Reading the interface between a minibinder and a HicB-like antitoxin

A valine sits on a strand of the target, between a glycine-containing loop and a run of small side chains, with a helix and several charged residues nearby. This surface belongs to a bacterial protein with a HicB-like antitoxin domain, and an 81-residue minibinder is modelled against it. None of these binders has been made or assayed, so every structure and every effect on binding is a prediction.

Target sequence: MKKYAIVVERAERNYAAYVPDLPGCVATGVTVEETERHLREAIELHIEGMREDGLEVPDPSSIVDYLEIAGGLL

Starting binder: SPEEIIEKIEEKLKKLEEEEETSPLSPEEREELIQTLEFIYDVLRRRGLKDESAVRRMIRTFAYIYKNNEVKAEFFEELLQ

Folding the sequences together gives this model.
Amino acid sequence: MKKYAIVVERAERNYAAYVPDLPGCVATGVTVEETERHLREAIELHIEGMREDGLEVPDPSSIVDYLEIAGGLL
Amino acid sequence: SPEEIIEKIEEKLKKLEEEEETSPLSPEEREELIQTLEFIYDVLRRRGLKDESAVRRMIRTFAYIYKNNEVKAEFFEELLQ
């Protein structure tokens, strides 16, 4: 079982998400939860499609983290 | 070709604006499609996704996610034609 890092972005009225290690593997939704559900389906379909095309599926290699920045610089 | 898909996205965005009052889509459905198409456009133009098979998989995935809404699914399927 592989674990891919994901990024969820807030937009004006919805959310979008992508998988750094799987270019083009993206989803949208009206809540973060829905967006993540859609992205899970997108990951499964993306991997399945790559295998059908005879491509190797990239291993997870990205790490997403948070860095705390002093409020006065923002 | 990714360039053809970009052009079709531009056409669909324009059409959604022009046909708002006669559209078969509810205002909510129209808004959702606009925001999703704008995101896909951003992926293609600003984030630089150029691999045609990856682009087509992305579009196919949206069509699948919306398969229970024929109007929405058709919008994405048409991008693949």
């Amino acid at each position: 079982m592989k674990k891919y890092a994901i990024v969820v972005e807030r937009a004006e009225r919805n959310y979008a998400a992508y998988v750094p290690d799987l270019p083009g593997c993206v989803a949208t939704g009206v809540t973060v939860e829905e967006t993540e559900r859609h992205l899970r389906e997108a990951i499964e379909l993306h991997i399945e499609g790559m295998r059908e095309d005879g491509l190797e599926v990239p291993d997870p290699s990205s790490i997403v983290d948070y860095l705390e920045i002093a409020g006065g610089l923002l | 070709s990714p360039e053809e898909i970009i052009e079709k996205i531009e056409e669909k965005l324009k059409k959604l604006e022009e046909e708002e009052e006669t559209s078969p889509l509810s205002p909510e459905e129209r808004e959702e499609l606009i925001q999703t198409l704008e995101f896909i456009y951003d992926v293609l133009r600003r984030r630089g996704l150029k691999d045609e098979s990856a682009v087509r998989r992305m579009i196919r995935t949206f069509a699948y996610i919306y398969k229970n809404n024929e109007v929405k699914a058709e919008f994405f399927e048409e991008l693949l034609q």

Each variant makes one substitution in the parent sequence, meaning the best binder so far.

Binder R47, on helix 2, forms a salt bridge with target E9. What does R47->Y do?

Prediction: The variant binds much more weakly. The tyrosine rests against target P23 instead, and the hydrogen bond from binder T36 to target T28 disappears along with the salt bridge. An uncharged ring seems a poor exchange for the charge pair, and R47 stays.

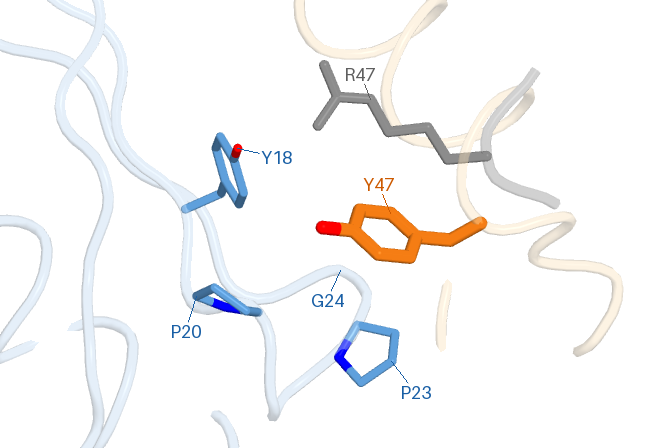
R47->Y near target Y18, P20, P23 and G24, with the old binder laid onto the new pose, the old side chain gray, the new one orange and target residues blue. The close-ups each come from a single predicted structure, whose polar contacts are dashed; the text follows the consensus of the predictions, so the two can differ.

On helix 3, binder T61 lies against A42 and L45 of the target helix. How does T61->H fare?

Prediction: Affinity decreases, so T61 remains. Histidine adds contact with target E41 and a hydrogen bond to the H38 backbone, but binder Q35, T36 and R57 all lose contacts. Accommodating the ring may disturb the fit elsewhere.

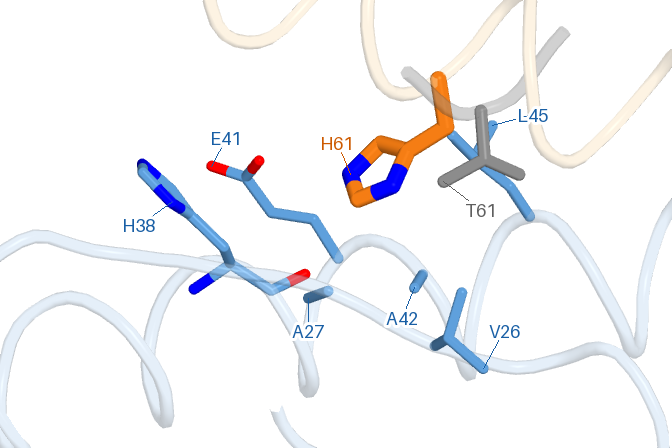
T61->H with target H38, E41, A42 and L45.

R47->K keeps the positive charge that the binder pairs with target E9. What follows?

Prediction: Binding is much weaker, and the variant is set aside. Lysine finds no lasting partner on the target. Charge alone appears insufficient, perhaps because the bridge needs arginine's longer reach and broad guanidinium group.

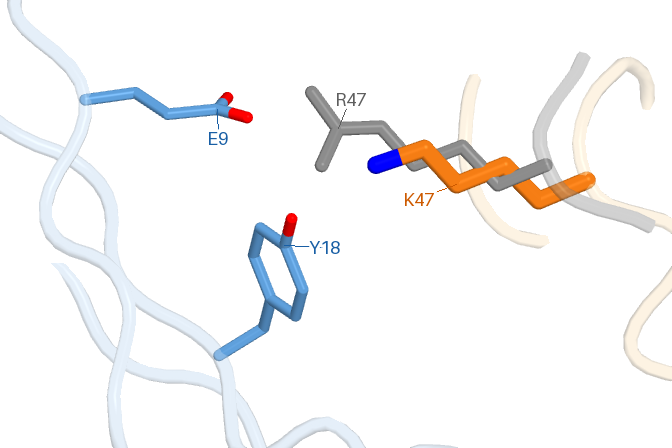
R47->K with target E9 and Y18.

Binder F39, on helix 2, covers A16, V26 and T28 on the target's strands. What is the effect of F39->V?

Prediction: The variant binds more weakly. Valine still meets A16 and T28 but no longer reaches V26, suggesting that this patch needs a side chain large enough to span it. F39 stays.

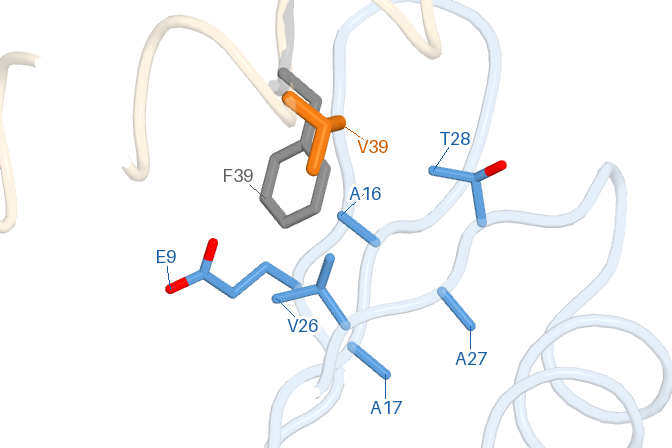
F39->V with target A16, V26 and T28.

Binder T61 offers a small, partly polar side chain to target A42 and L45. What happens with T61->I?

Prediction: The variant binds more tightly and becomes the parent sequence. Isoleucine keeps those neighbors and extends to target H46, while binder Y64 gains contact with target E41. It branches near the backbone as threonine does but is wholly nonpolar, which probably suits the alanine and leucine it faces.

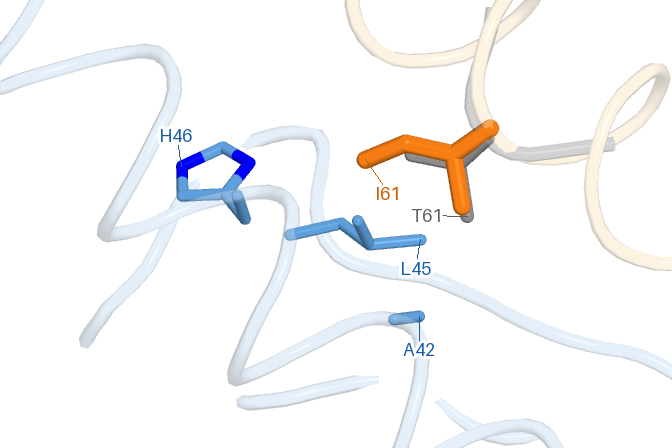
T61->I with target A42, L45 and H46.

In this parent sequence, binder Q35 on helix 2 touches target loop residues R13 and N14 and hydrogen bonds to their backbone. What does Q35->W do?

Prediction: Affinity is about the same, and Q35 is retained. Tryptophan leans on the same residues without the hydrogen bonds, and binder T36 loses some contact with target T28. The ring's broad surface may just offset those losses.

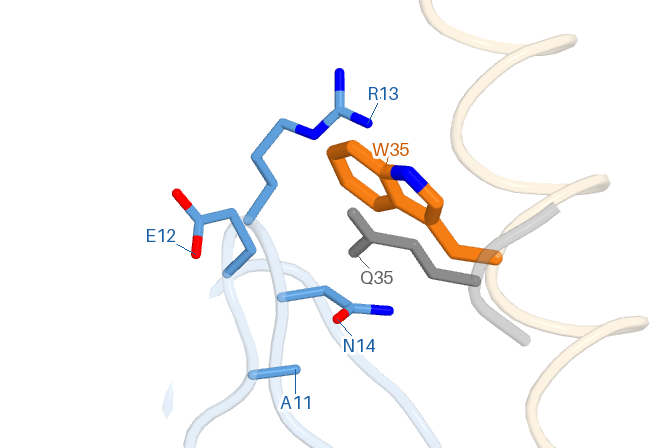
Q35->W with target A11, E12, R13 and N14.

Binder K50 sits in the loop between helices 2 and 3 and makes no consistent contact with the target. How does K50->V fare?

Prediction: Affinity decreases, so K50 stays. Valine does not engage the target either, and binder Y64 parts from target E41. The contacts offer no clear explanation.

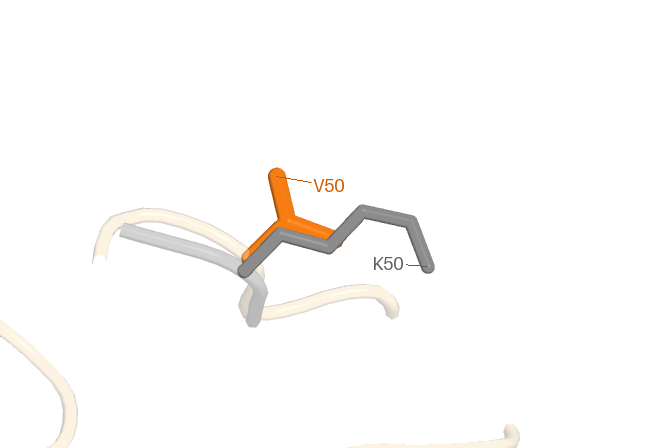
K50->V, with no target residue near enough to draw.

Binder K67, in the loop after helix 3, only grazes target E41. What comes of K67->R?

Prediction: Binding is tighter, and R67 joins I61 in the parent sequence. Arginine forms a salt bridge with E41, plausibly through its greater reach. Nearby, binder Y66 gains a hydrogen bond to the target T28 backbone and contact with H38, and binder I65 meets target A42. Binder E32 also no longer sits close to the like charge of target E34.

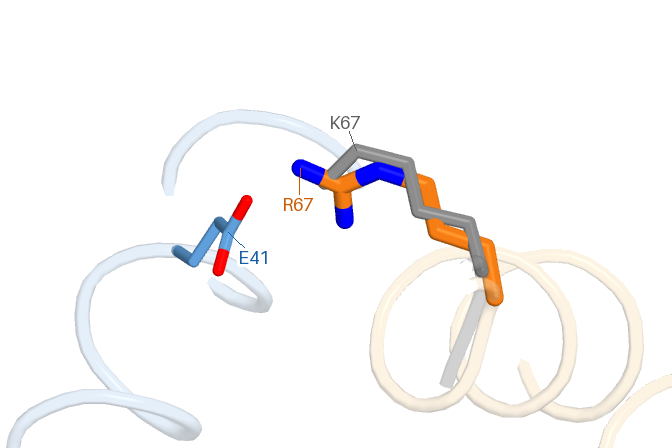
K67->R with target E41.

Binder I61 nestles among target A42, L45 and H46. What is the effect of I61->W?

Prediction: Affinity decreases sharply, and I61 is kept. Tryptophan spreads to target A27, H38 and E41 and hydrogen bonds to the V26 backbone, yet it leaves H46, and binder Q35 loses its hydrogen bonds to the target loop. As with histidine, a ring here seems to gain local contacts at the expense of the wider fit.

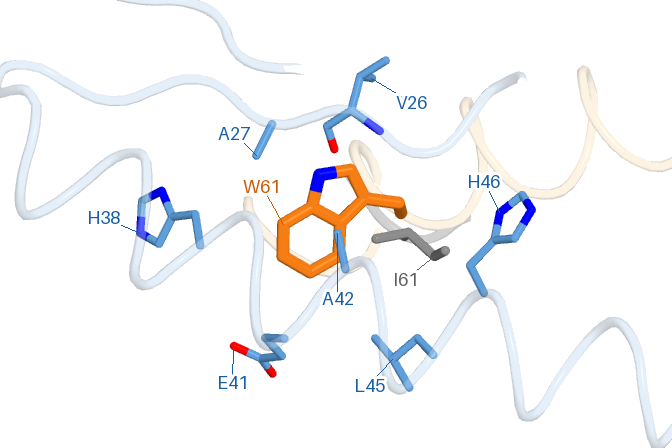
I61->W with target V26, A27, H38, E41, A42, L45 and H46.

Binder Q35 still hydrogen bonds to the backbone of target R13 and N14. What happens with Q35->F?

Prediction: Affinity increases, and F35 is carried forward. Phenylalanine gives up the hydrogen bonds but lies across target A11, N14, Y15, A16 and T28. Binder F62 and I65 lose some contact, and binder Y66 loses its bond to the T28 backbone. Covering strand surface that tryptophan does not reach probably outweighs these costs.

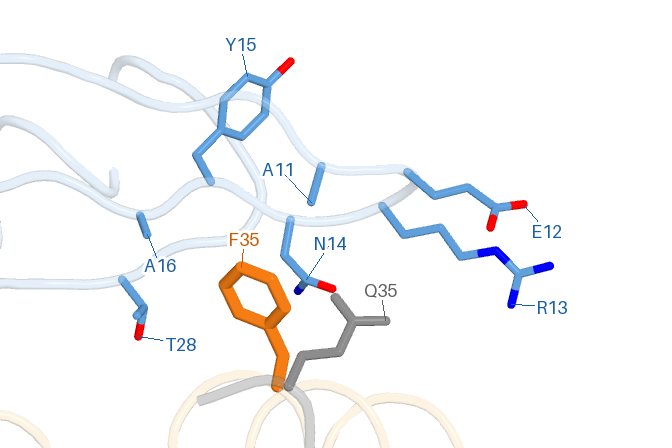
Q35->F with target A11, N14, Y15, A16 and T28.

Binder M58, on helix 3, rests against target V26. How does M58->W fare?

Prediction: The variant binds much more weakly and is dropped. It cannot be placed reliably on the target, so its contacts are uncertain. A large, rigid indole may simply not fit where flexible methionine does.

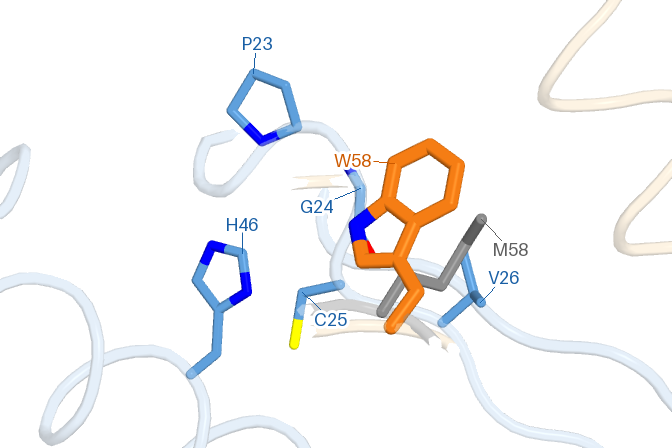
M58->W with target P23, G24, C25, V26 and H46.

Binder R57, also on helix 3, runs along target H46, G49 and M50 and forms a salt bridge with D53. What does R57->T do?

Prediction: Binding is weaker, so R57 stays. Threonine merely brushes H46. Arginine appears to do double duty, covering the helix with its long stem and pairing with the acid at its tip, and a short neutral residue replaces neither role.

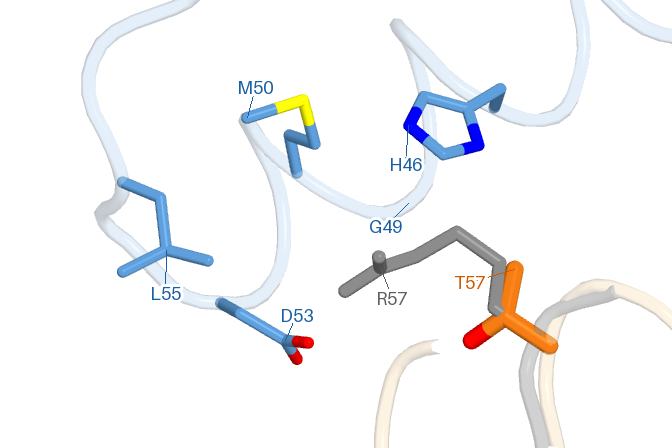
R57->T with target H46, G49, M50 and D53.

With F35, I61 and R67 in place, binder R47 still pairs with target E9. What does R47->Y do in this setting?

Prediction: Affinity decreases, though less steeply than in the starting binder, and R47 remains. Tyrosine makes only glancing contact with E9, and binder E32 comes close to the like-charged target E34. The missing salt bridge is again the likely cost.

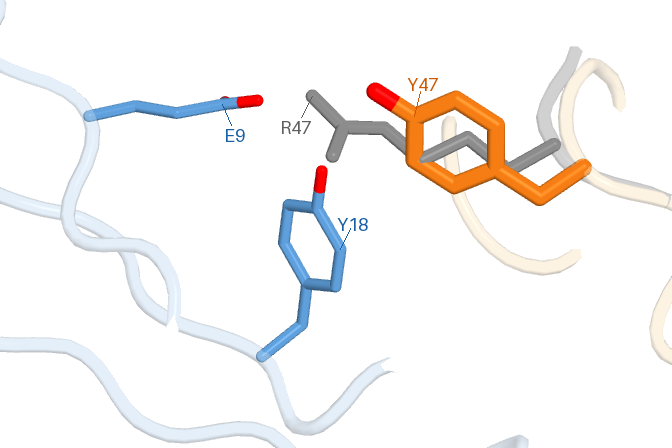
R47->Y with target E9 and Y18.

Binder F35 spans target A11, N14, Y15, A16 and T28. What follows from F35->H?

Prediction: The variant binds more weakly, so F35 stays. Histidine holds on to N14 alone. Alongside the tryptophan result, this suggests that being aromatic is not enough, and that the patch suits phenylalanine's size and nonpolar face.

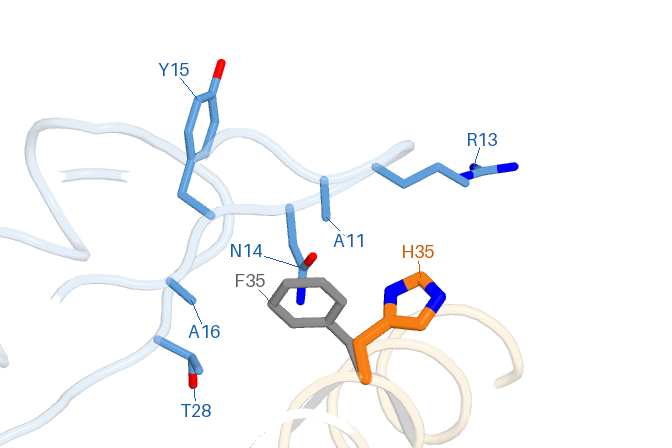
F35->H with target A11, N14, Y15, A16 and T28.

Binder M58 meets target V26 with an unbranched side chain. What is the effect of M58->F?

Prediction: Affinity decreases greatly, and M58 is retained. Phenylalanine still touches V26, but binder R47 loses its bridge to target E9, and binder F35 and T36 lose contact with target A16 and T28, respectively. A ring here probably pushes helix 2 out of place, consistent with the crowding inferred for tryptophan.

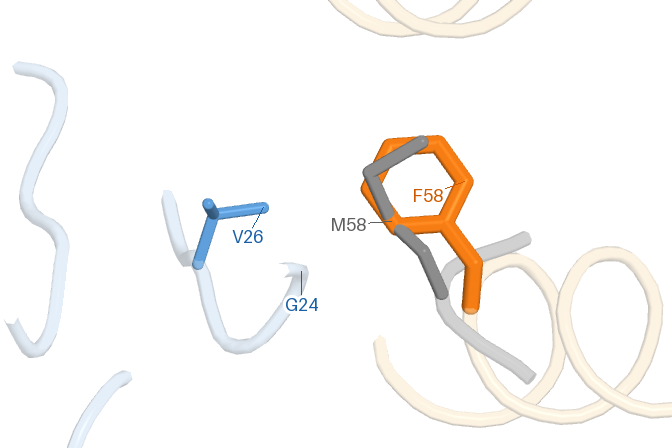
M58->F with target G24 and V26.

Binder E31, on helix 2, lies alongside target R13 and forms a salt bridge with it. How does E31->Y fare?

Prediction: Binding is essentially unchanged, and E31 stays. Tyrosine settles against target R13 and N14. That contact may compensate for the charge pair, or this salt bridge may contribute little to begin with.

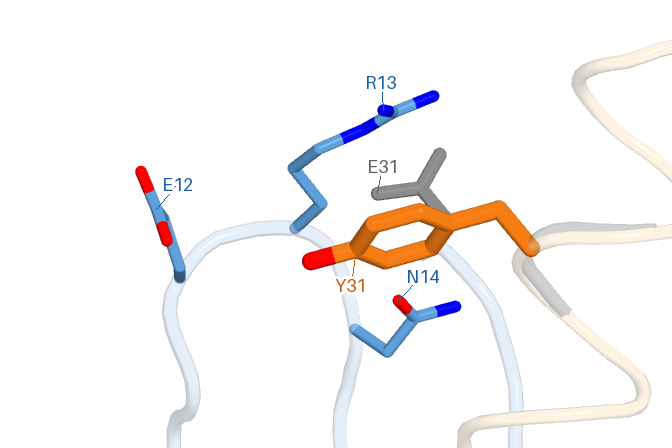
E31->Y with target E12, R13 and N14.

Binder R47 reaches target E9 from near the end of helix 2. What happens with R47->P?

Prediction: The variant binds more weakly and is not kept. Proline has no stable contact with the target, while binder L49 loses target P23 and binder Y64 loses target E41. Besides removing the salt bridge, proline may distort the helix end and the loop beyond it.

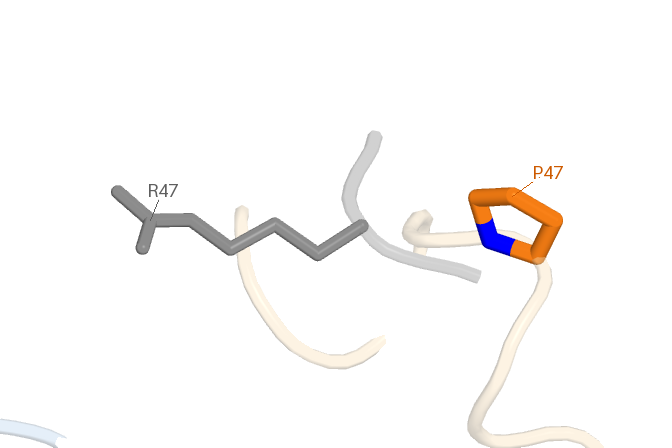
R47->P, with the old binder laid onto the new pose and no target residue near enough to draw.

Binder Y64, on helix 3, touches target E41 and L45. What does Y64->K do?

Prediction: Affinity holds about level, and Y64 stays. Lysine keeps the L45 contact but, despite its charge, forms no bridge with E41, and binder I65 regains target A42. Its hydrocarbon stem may stand in adequately for the ring.

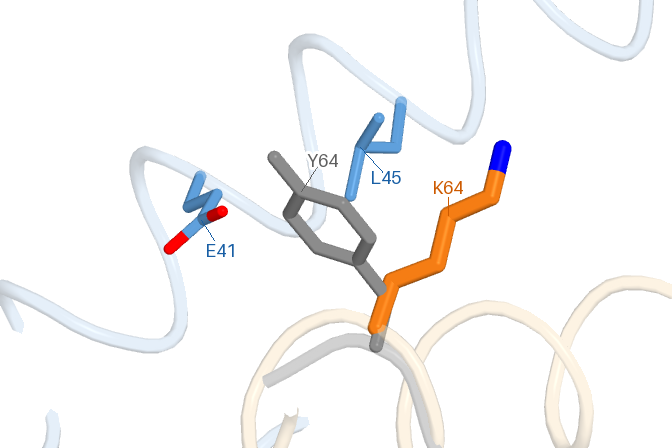
Y64->K with target E41 and L45.

The best design overall carries Q35->F + T61->I + K67->R and is predicted to bind much more tightly than the starting binder, with a confidently modelled interface.

Final binder: SPEEIIEKIEEKLKKLEEEEETSPLSPEEREELIFTLEFIYDVLRRRGLKDESAVRRMIRIFAYIYRNNEVKAEFFEELLQ

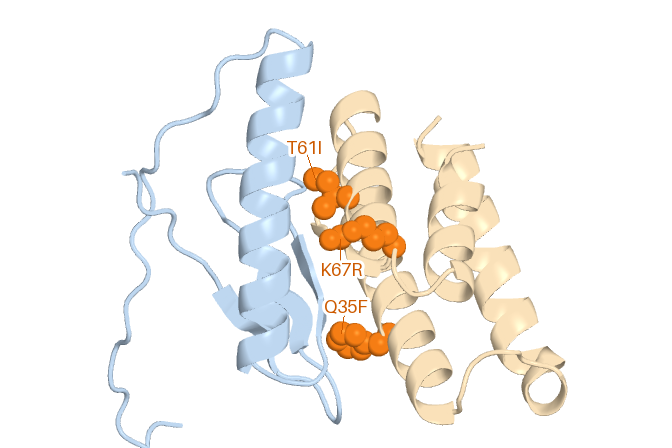
The final complex, with the target pale blue, the binder pale orange and the side chains from Q35->F + T61->I + K67->R as orange spheres.

For this target, the predictions favor a closely fitted nonpolar center flanked by arginines. On binder helix 2, phenylalanines at 35 and 39 cover the target's strands around A16, V26 and T28. On helix 3, flexible methionine at 58 meets target V26, and compact isoleucine at 61 fits against target A42, L45 and H46. Binder arginines at 47, 57 and 67 pair with target E9, D53 and E41, respectively, while position 31 tolerates tyrosine and 64 tolerates lysine.

The predictions argue against rings at binder positions 58 and 61, histidine at 35, shrinking 39 or 57, valine at 50, and replacing R47, even with lysine. They favor judging a side chain by how the whole interface responds, since added local contacts can accompany weaker predicted binding.